# Substitutions in a minibinder against UPF0146 protein PF0123

The binder covered a patch of Pyrococcus furiosus UPF0146 protein PF0123 where strands, helices and loops presented a mixture of hydrophobic and charged side chains. The 93-residue minibinder met this surface mainly through its own strands.

Target sequence: MEALAELIKRKVPNEGLIIEVGVGFYLKVAKKLKEYGFNVVVVDINQEAVKNAIKERIPGFVDDVFNPNLKIYLKARAIYSIRPNPEIMMALLTLAKKVKVPLYIVPLSGDVPPREMKLINYKGISVYVWEP

Starting design: NEREVRLEVSEGATMTLILRPTGSAWVEYDSKETGIRIWLEITRSGNVMFSVFDLANGDDFVAAGPDESGAENPEVLRVIALARALRAKLLAQ

A model of the two together, with the target as the first chain:
Amino acid sequence: MEALAELIKRKVPNEGLIIEVGVGFYLKVAKKLKEYGFNVVVVDINQEAVKNAIKERIPGFVDDVFNPNLKIYLKARAIYSIRPNPEIMMALLTLAKKVKVPLYIVPLSGDVPPREMKLINYKGISVYVWEP
Amino acid sequence: NEREVRLEVSEGATMTLILRPTGSAWVEYDSKETGIRIWLEITRSGNVMFSVFDLANGDDFVAAGPDESGAENPEVLRVIALARALRAKLLAQ
């Protein structure tokens, strides 16, 4: 999964704001992006997930991807999400289009992201990408 | 090398600022008097992201914003101002 951070690093200007939506309790990608020099912010509807990230000094917001606070995303250079369910994948694409920010999704095994997203196979992971 | 500064802002209220080599800063503030906890991220460019939690009630979420324009609580505004000043002082060294 850390290969996702490498792919983003290759495609996104360094030091930019990158936002993980649906972070849960898995912080390895966010931490790797911070090591690369990005500003990383995490978002989850579950406040316990957000508090977990804050304990690791990763800024985070409690927010609902189905009714998002768009100000969170206005300066973002990329949005990514790891194993979102299908409804969240659609909400992510809607969000990314609205704020005009590239979107990177690693889907759950067997799930098919929206047709508008392009597949990139990178170092053994399938990453679906939408670019404005 | 990170630089850490801890100070007592007032009786029962402490701030810890961690300045990163990049110039960004992480800030933690706790006040026993008002019962709030605040975390800030000050970016290299000086933007402040904030989160406020109820220290006295299991750190329940209270408020947050991707910039300081959303901060309405006077104590949060004072903490942001102090953190900015402290960061600026450390950067000038």

The structures and the binding outcomes inferred from them were computed, and nothing was measured. Each variant was made from and compared with the working design, the best one up to that point.

## Tyrosine in place of Arg44

The binder's loop residue Arg44 formed a salt bridge with target Glu15. Tyrosine here was expected to reduce affinity. The ring found no lasting contact to replace the charge pair.

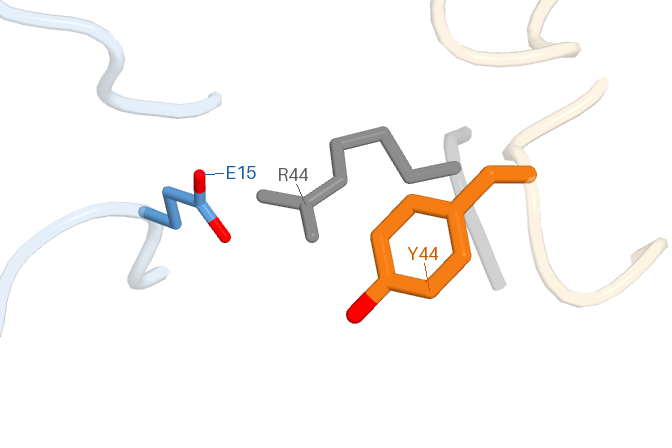
Tyrosine (orange) in place of binder Arg44 (gray), with target Glu15 (blue). In every panel, a dashed line is a polar contact in that particular model; the discussion ignores those that don't recur across predictions.

## Serine in place of Arg44

Serine also removed the arginine that paired with target Glu15. Predicted affinity was essentially unchanged. Ser44 made no steady contact, and binder Gly58 lost its backbone hydrogen bond to target Lys51. The salt bridge thus appeared dispensable, and tyrosine's penalty may have come from its ring.

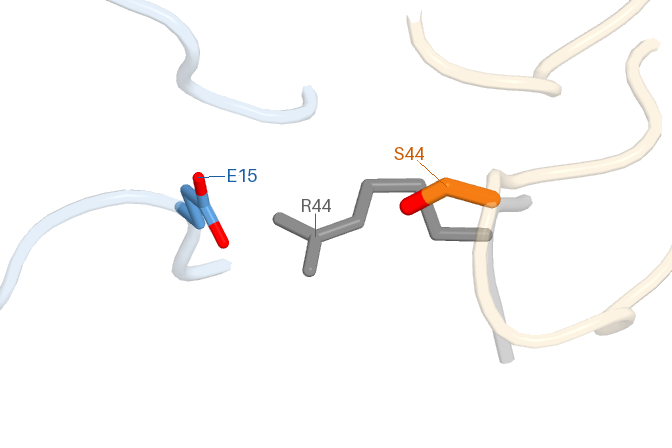
Serine in place of binder Arg44, with target Glu15.

## Serine in place of Thr43

Thr43, in the binder's fourth strand, only grazed target Asn39. A reduction in affinity was expected with serine. That light contact persisted, but others shifted: binder Ile18 and Met49 lost their packing against target Arg57 and Phe61, respectively. Serine may have supported the strand less well.

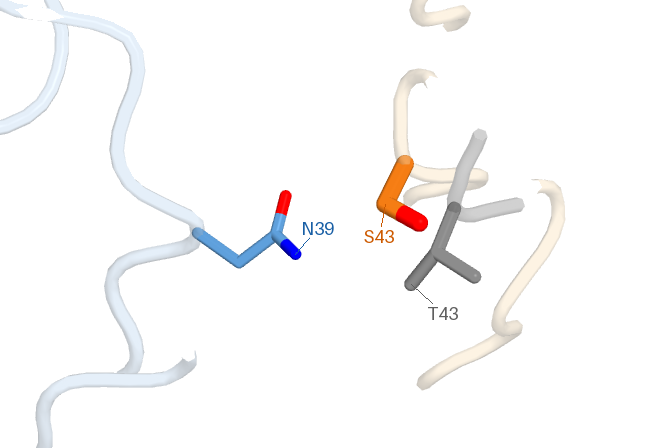
Serine in place of binder Thr43, with target Asn39.

## Phenylalanine in place of Trp26

From the third strand, binder Trp26 lay against target Ile54, Arg57, Ile58 and Pro59. Phenylalanine was expected to reduce affinity. It reached only the first two, suggesting that the larger indole was needed to span the patch.

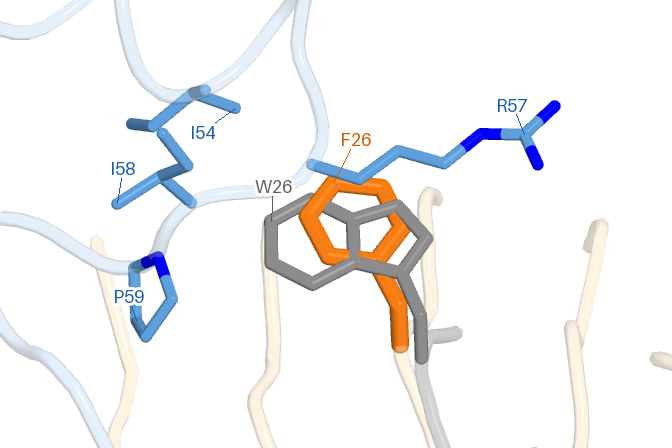
Phenylalanine in place of binder Trp26, with target Ile54, Arg57, Ile58 and Pro59.

## Asparagine in place of Arg44

A neutral amide replaced the arginine bridging to target Glu15. Expected affinity stayed about level. Asn44 merely brushed target Glu15 and Asn39, again implying that a small polar residue could stand in for the charge pair.

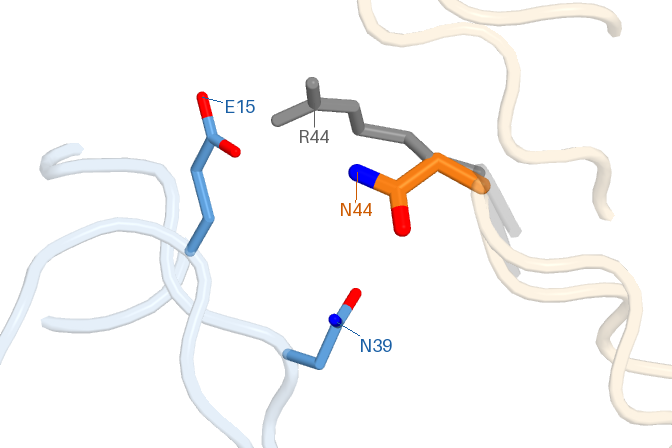
Asparagine in place of binder Arg44, with target Glu15 and Asn39.

## Isoleucine in place of Glu41

Binder Glu41, in the fourth strand, rested on target Pro59. Isoleucine was expected to reduce affinity sharply. The complex could not be modelled reliably, so contacts offered no explanation.

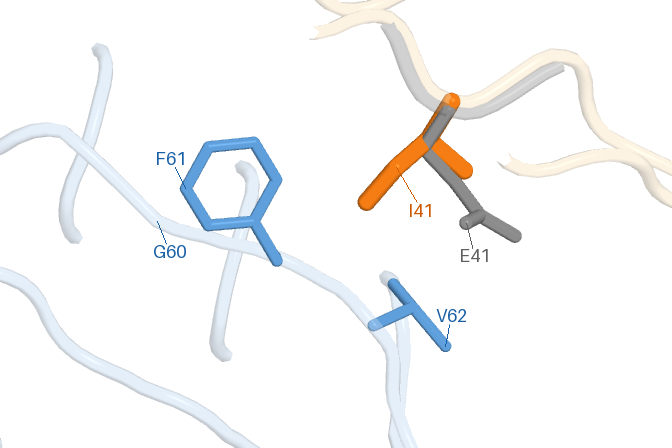
Isoleucine in place of binder Glu41, with the old binder overlaid on the new pose beside target Gly60, Phe61 and Val62.

## Glutamine in place of Ile18

Ile18, in the binder's second strand, packed against target Arg57. With glutamine, predicted affinity fell. The amide hydrogen-bonded to that arginine, and binder Glu28 gained a salt bridge to it. These polar contacts, which compete with water, probably did not repay the lost hydrophobic packing.

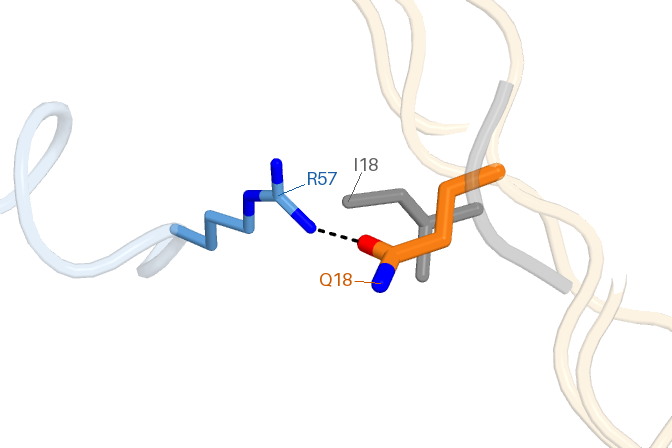
Glutamine in place of binder Ile18, with target Arg57.

## Isoleucine in place of Phe61

The binder's Phe61, in the sixth strand, touched target Val62 and made a backbone hydrogen bond to target Gln47. Isoleucine was expected to enhance affinity, and this variant replaced the start as the working design. Ile61 kept the bond and packed instead against target Val50 and Lys51. Its branched, strand-favoring side chain may have fitted that helix better.

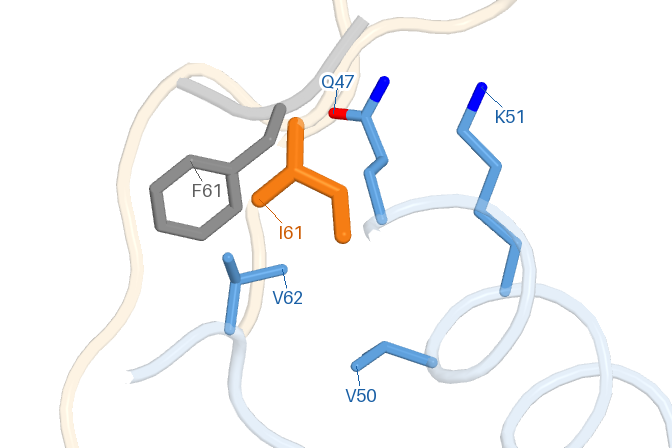
Isoleucine in place of binder Phe61, with target Gln47, Val50, Lys51 and Val62.

## Isoleucine in place of Gly65

Binder Gly65, further along the sixth strand, lightly touched target Phe61. A large loss of affinity was expected from isoleucine. No dependable binding geometry emerged, leaving crowding as an unconfirmed explanation.

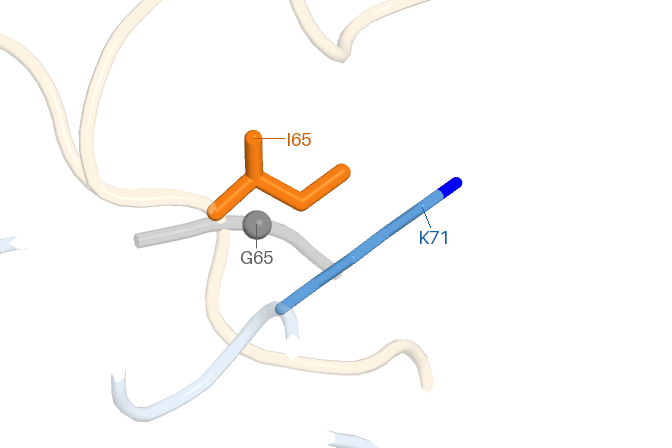
Isoleucine in place of binder Gly65, with the old binder overlaid on the new pose beside target Lys71.

## Aspartate in place of Gly70

Gly70 sat in a binder loop without a consistent target partner. Aspartate was expected to enhance affinity and was carried forward. It formed a salt bridge with target Lys71, the likely source of the gain, although packing around binder Trp26 and Trp39 also shifted.

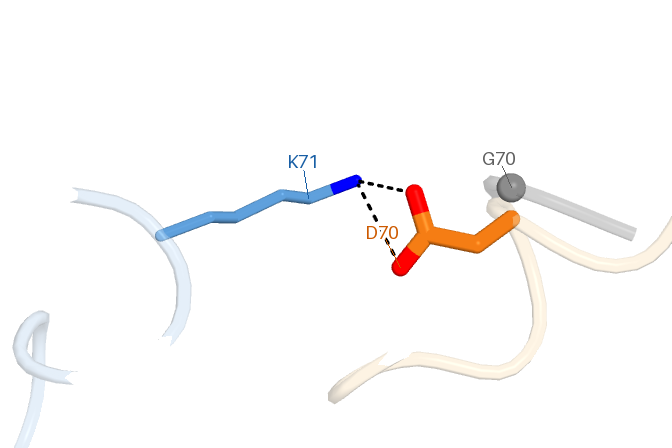
Aspartate in place of binder Gly70, with target Lys71.

## Aspartate in place of Gly58

The backbone of binder loop residue Gly58 hydrogen-bonded to target Lys51. Aspartate made little difference to expected affinity and was not retained. The bond survived, but the carboxylate lay near target Glu48, a like charge, and gained no salt bridge.

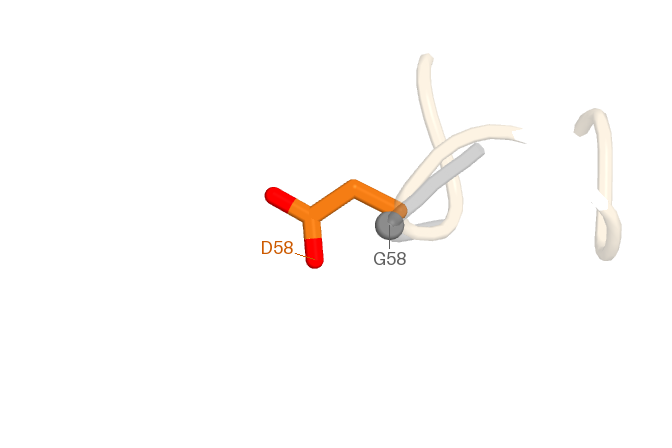
Aspartate in place of binder Gly58, with no target residue near enough to draw.

## Threonine in place of Trp39

In the fourth strand, binder Trp39 contacted target Ile54 and Lys55. Enhanced affinity was predicted for threonine, which joined the working design. Thr39 kept only the Ile54 contact, so the contacts did not explain the gain. Threonine's preference for strands may have contributed.

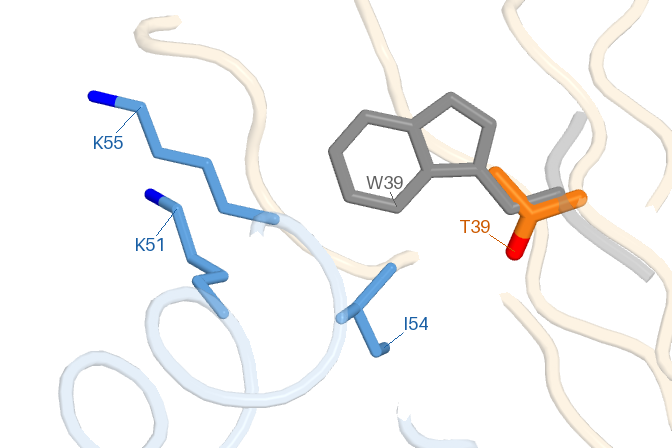
Threonine in place of binder Trp39, with target Lys51, Ile54 and Lys55.

## Serine in place of Ile61

Binder Ile61 leaned on target Val50 and Lys51. Changing it to serine was expected to reduce affinity. The backbone bond to target Gln47 remained while both packing contacts vanished, pointing to the value of a hydrophobic side chain here.

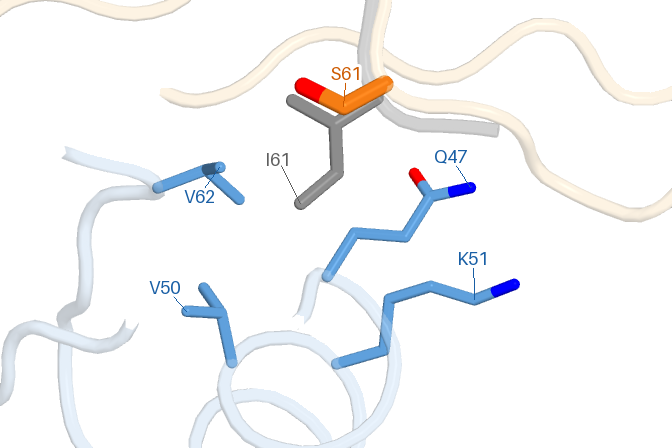
Serine in place of binder Ile61, with target Gln47, Val50, Lys51 and Val62.

## Leucine in place of Asp60

Asp60, in the binder's sixth strand, hydrogen-bonded to target Gln47. Predicted affinity dropped steeply with leucine. Leu60 packed against target Gln47, Lys51 and Val62 and bonded to Gln47 through its backbone. However, binder Asp59 and Ile61 lost their backbone bonds to the target, and Ile61 left target Val50. The new packing apparently displaced its neighbors.

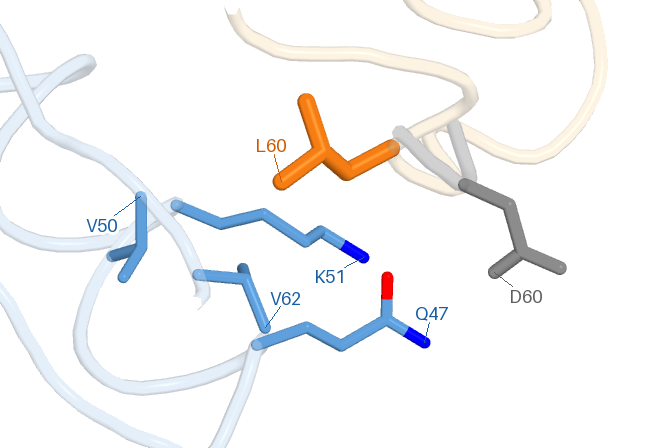
Leucine in place of binder Asp60, with target Gln47, Val50, Lys51 and Val62.

## Histidine in place of Thr43

By this stage, binder Thr43 packed against target Asn39. Histidine was expected to leave affinity much the same and was not adopted. It preserved that packing, suggesting that the position accepted a larger residue more readily than the smaller serine.

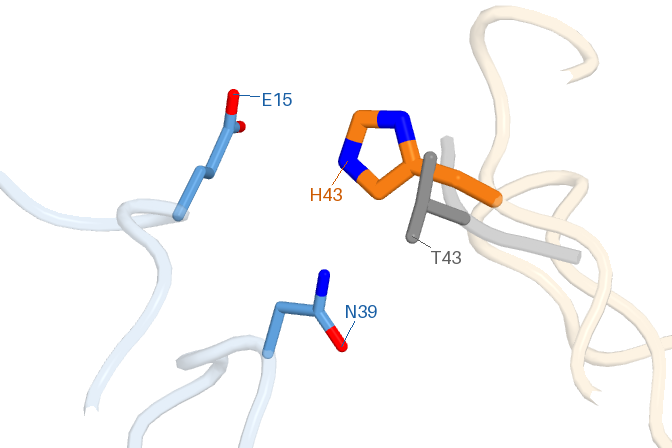
Histidine in place of binder Thr43, with target Glu15 and Asn39.

## Tryptophan in place of Gly65

Tryptophan replaced the binder glycine that skimmed target Phe61. This substitution was expected to reduce affinity. The indole only grazed target Phe61 and Asn69, while binder Met49 lost contact with target Pro59. Bulk seemed unwelcome, though isoleucine's greater penalty suggested that shape also mattered.

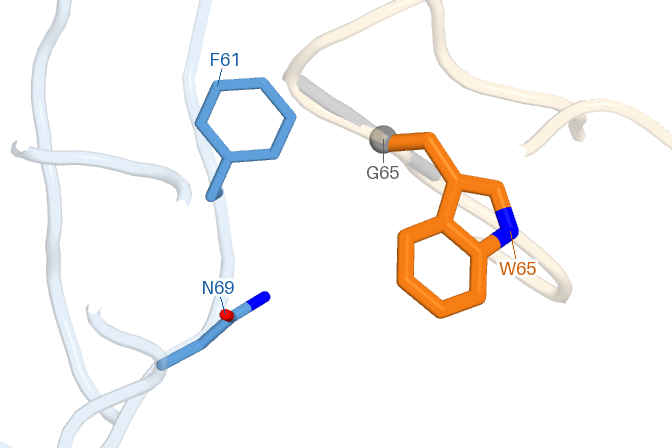
Tryptophan in place of binder Gly65, with target Phe61 and Asn69.

## Tryptophan in place of Glu2

Near the binder's amino terminus, Glu2 formed a salt bridge with target Arg57. No appreciable change in affinity was expected from tryptophan, and glutamate stayed. The ring scarcely reached the arginine, so this bridge probably contributed little.

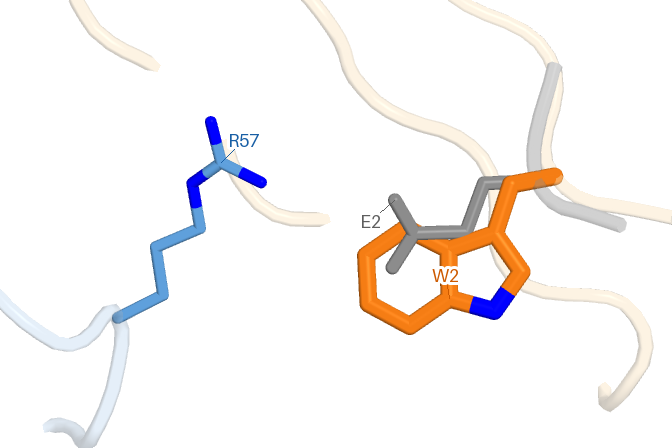
Tryptophan in place of binder Glu2, with target Arg57.

## Glutamine in place of Gly58

Glutamine added a neutral side chain where the binder's backbone bonded to target Lys51. Predicted affinity held steady, and glycine was kept. The bond persisted, although the one from binder Asp59 was lost. A backbone contact plausibly explained the tolerance for both glutamine and aspartate.

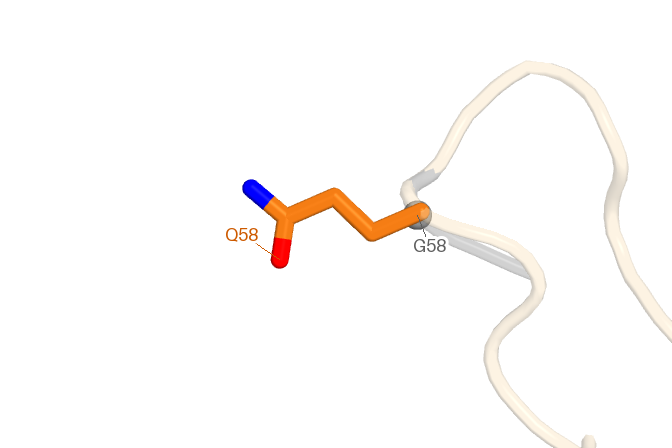
Glutamine in place of binder Gly58, with no target residue near enough to draw.

## Tyrosine in place of Ser51

Ser51, in the binder's fifth strand, made marginal contact with target Ile54 and Gly60. Tyrosine was expected to reduce affinity greatly. It packed against target Ile54, Pro59, Gly60 and Phe61 and hydrogen-bonded to the Gly60 backbone. Yet binder Thr39 lost target Ile54, and binder Ile61 lost target Val50, as though the ring had wedged the surfaces apart.

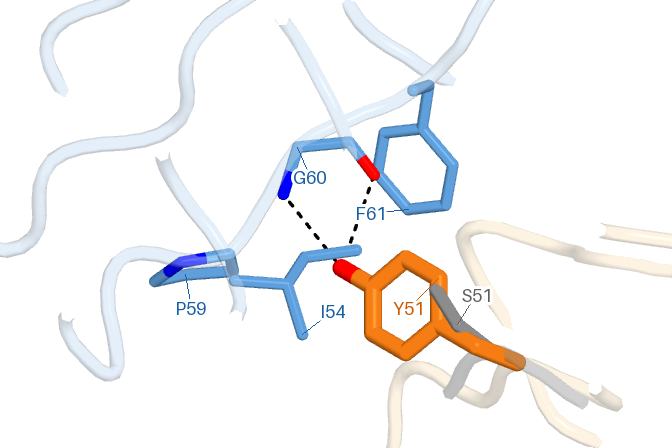
Tyrosine in place of binder Ser51, with target Ile54, Pro59, Gly60 and Phe61.

## The resulting design and the target's preferences

The best design carried isoleucine in place of Phe61, aspartate in place of Gly70 and threonine in place of Trp39. Together, these substitutions were expected to enhance affinity greatly over the start.

Final sequence: NEREVRLEVSEGATMTLILRPTGSAWVEYDSKETGIRITLEITRSGNVMFSVFDLANGDDIVAAGPDESDAENPEVLRVIALARALRAKLLAQ

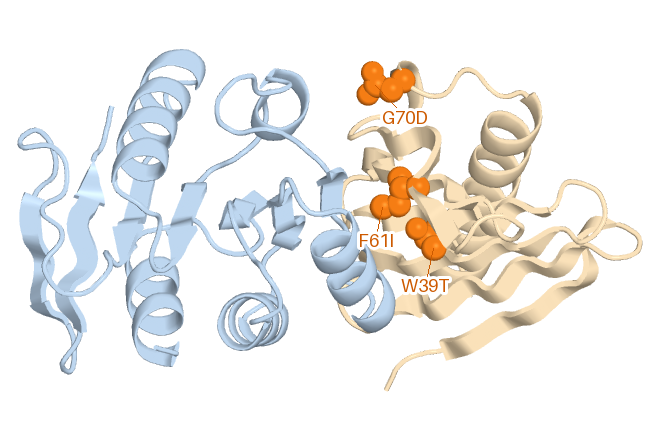
The final complex, with the target pale blue, the binder pale orange and side chains that differ from the start as orange spheres.

The predictions favored hydrophobic packing along the target's helix and following loop: binder Trp26 across target Ile54 and Arg57 to Pro59, binder Ile18 against target Arg57, and binder Ile61 against target Val50 and Lys51. They also favored an aspartate at binder position 70 facing target Lys71. Elsewhere in the binder, they preferred threonine over tryptophan at 39 and the retention of Glu41 and Asp60, whereas the salt bridges from Glu2 and Arg44 appeared optional.

The models argued against serine at binder positions 43 and 61, tyrosine at 44, and especially bulk at Ser51 or Gly65. At binder positions 51 and 60, added packing came with lost neighboring contacts and much lower predicted affinity.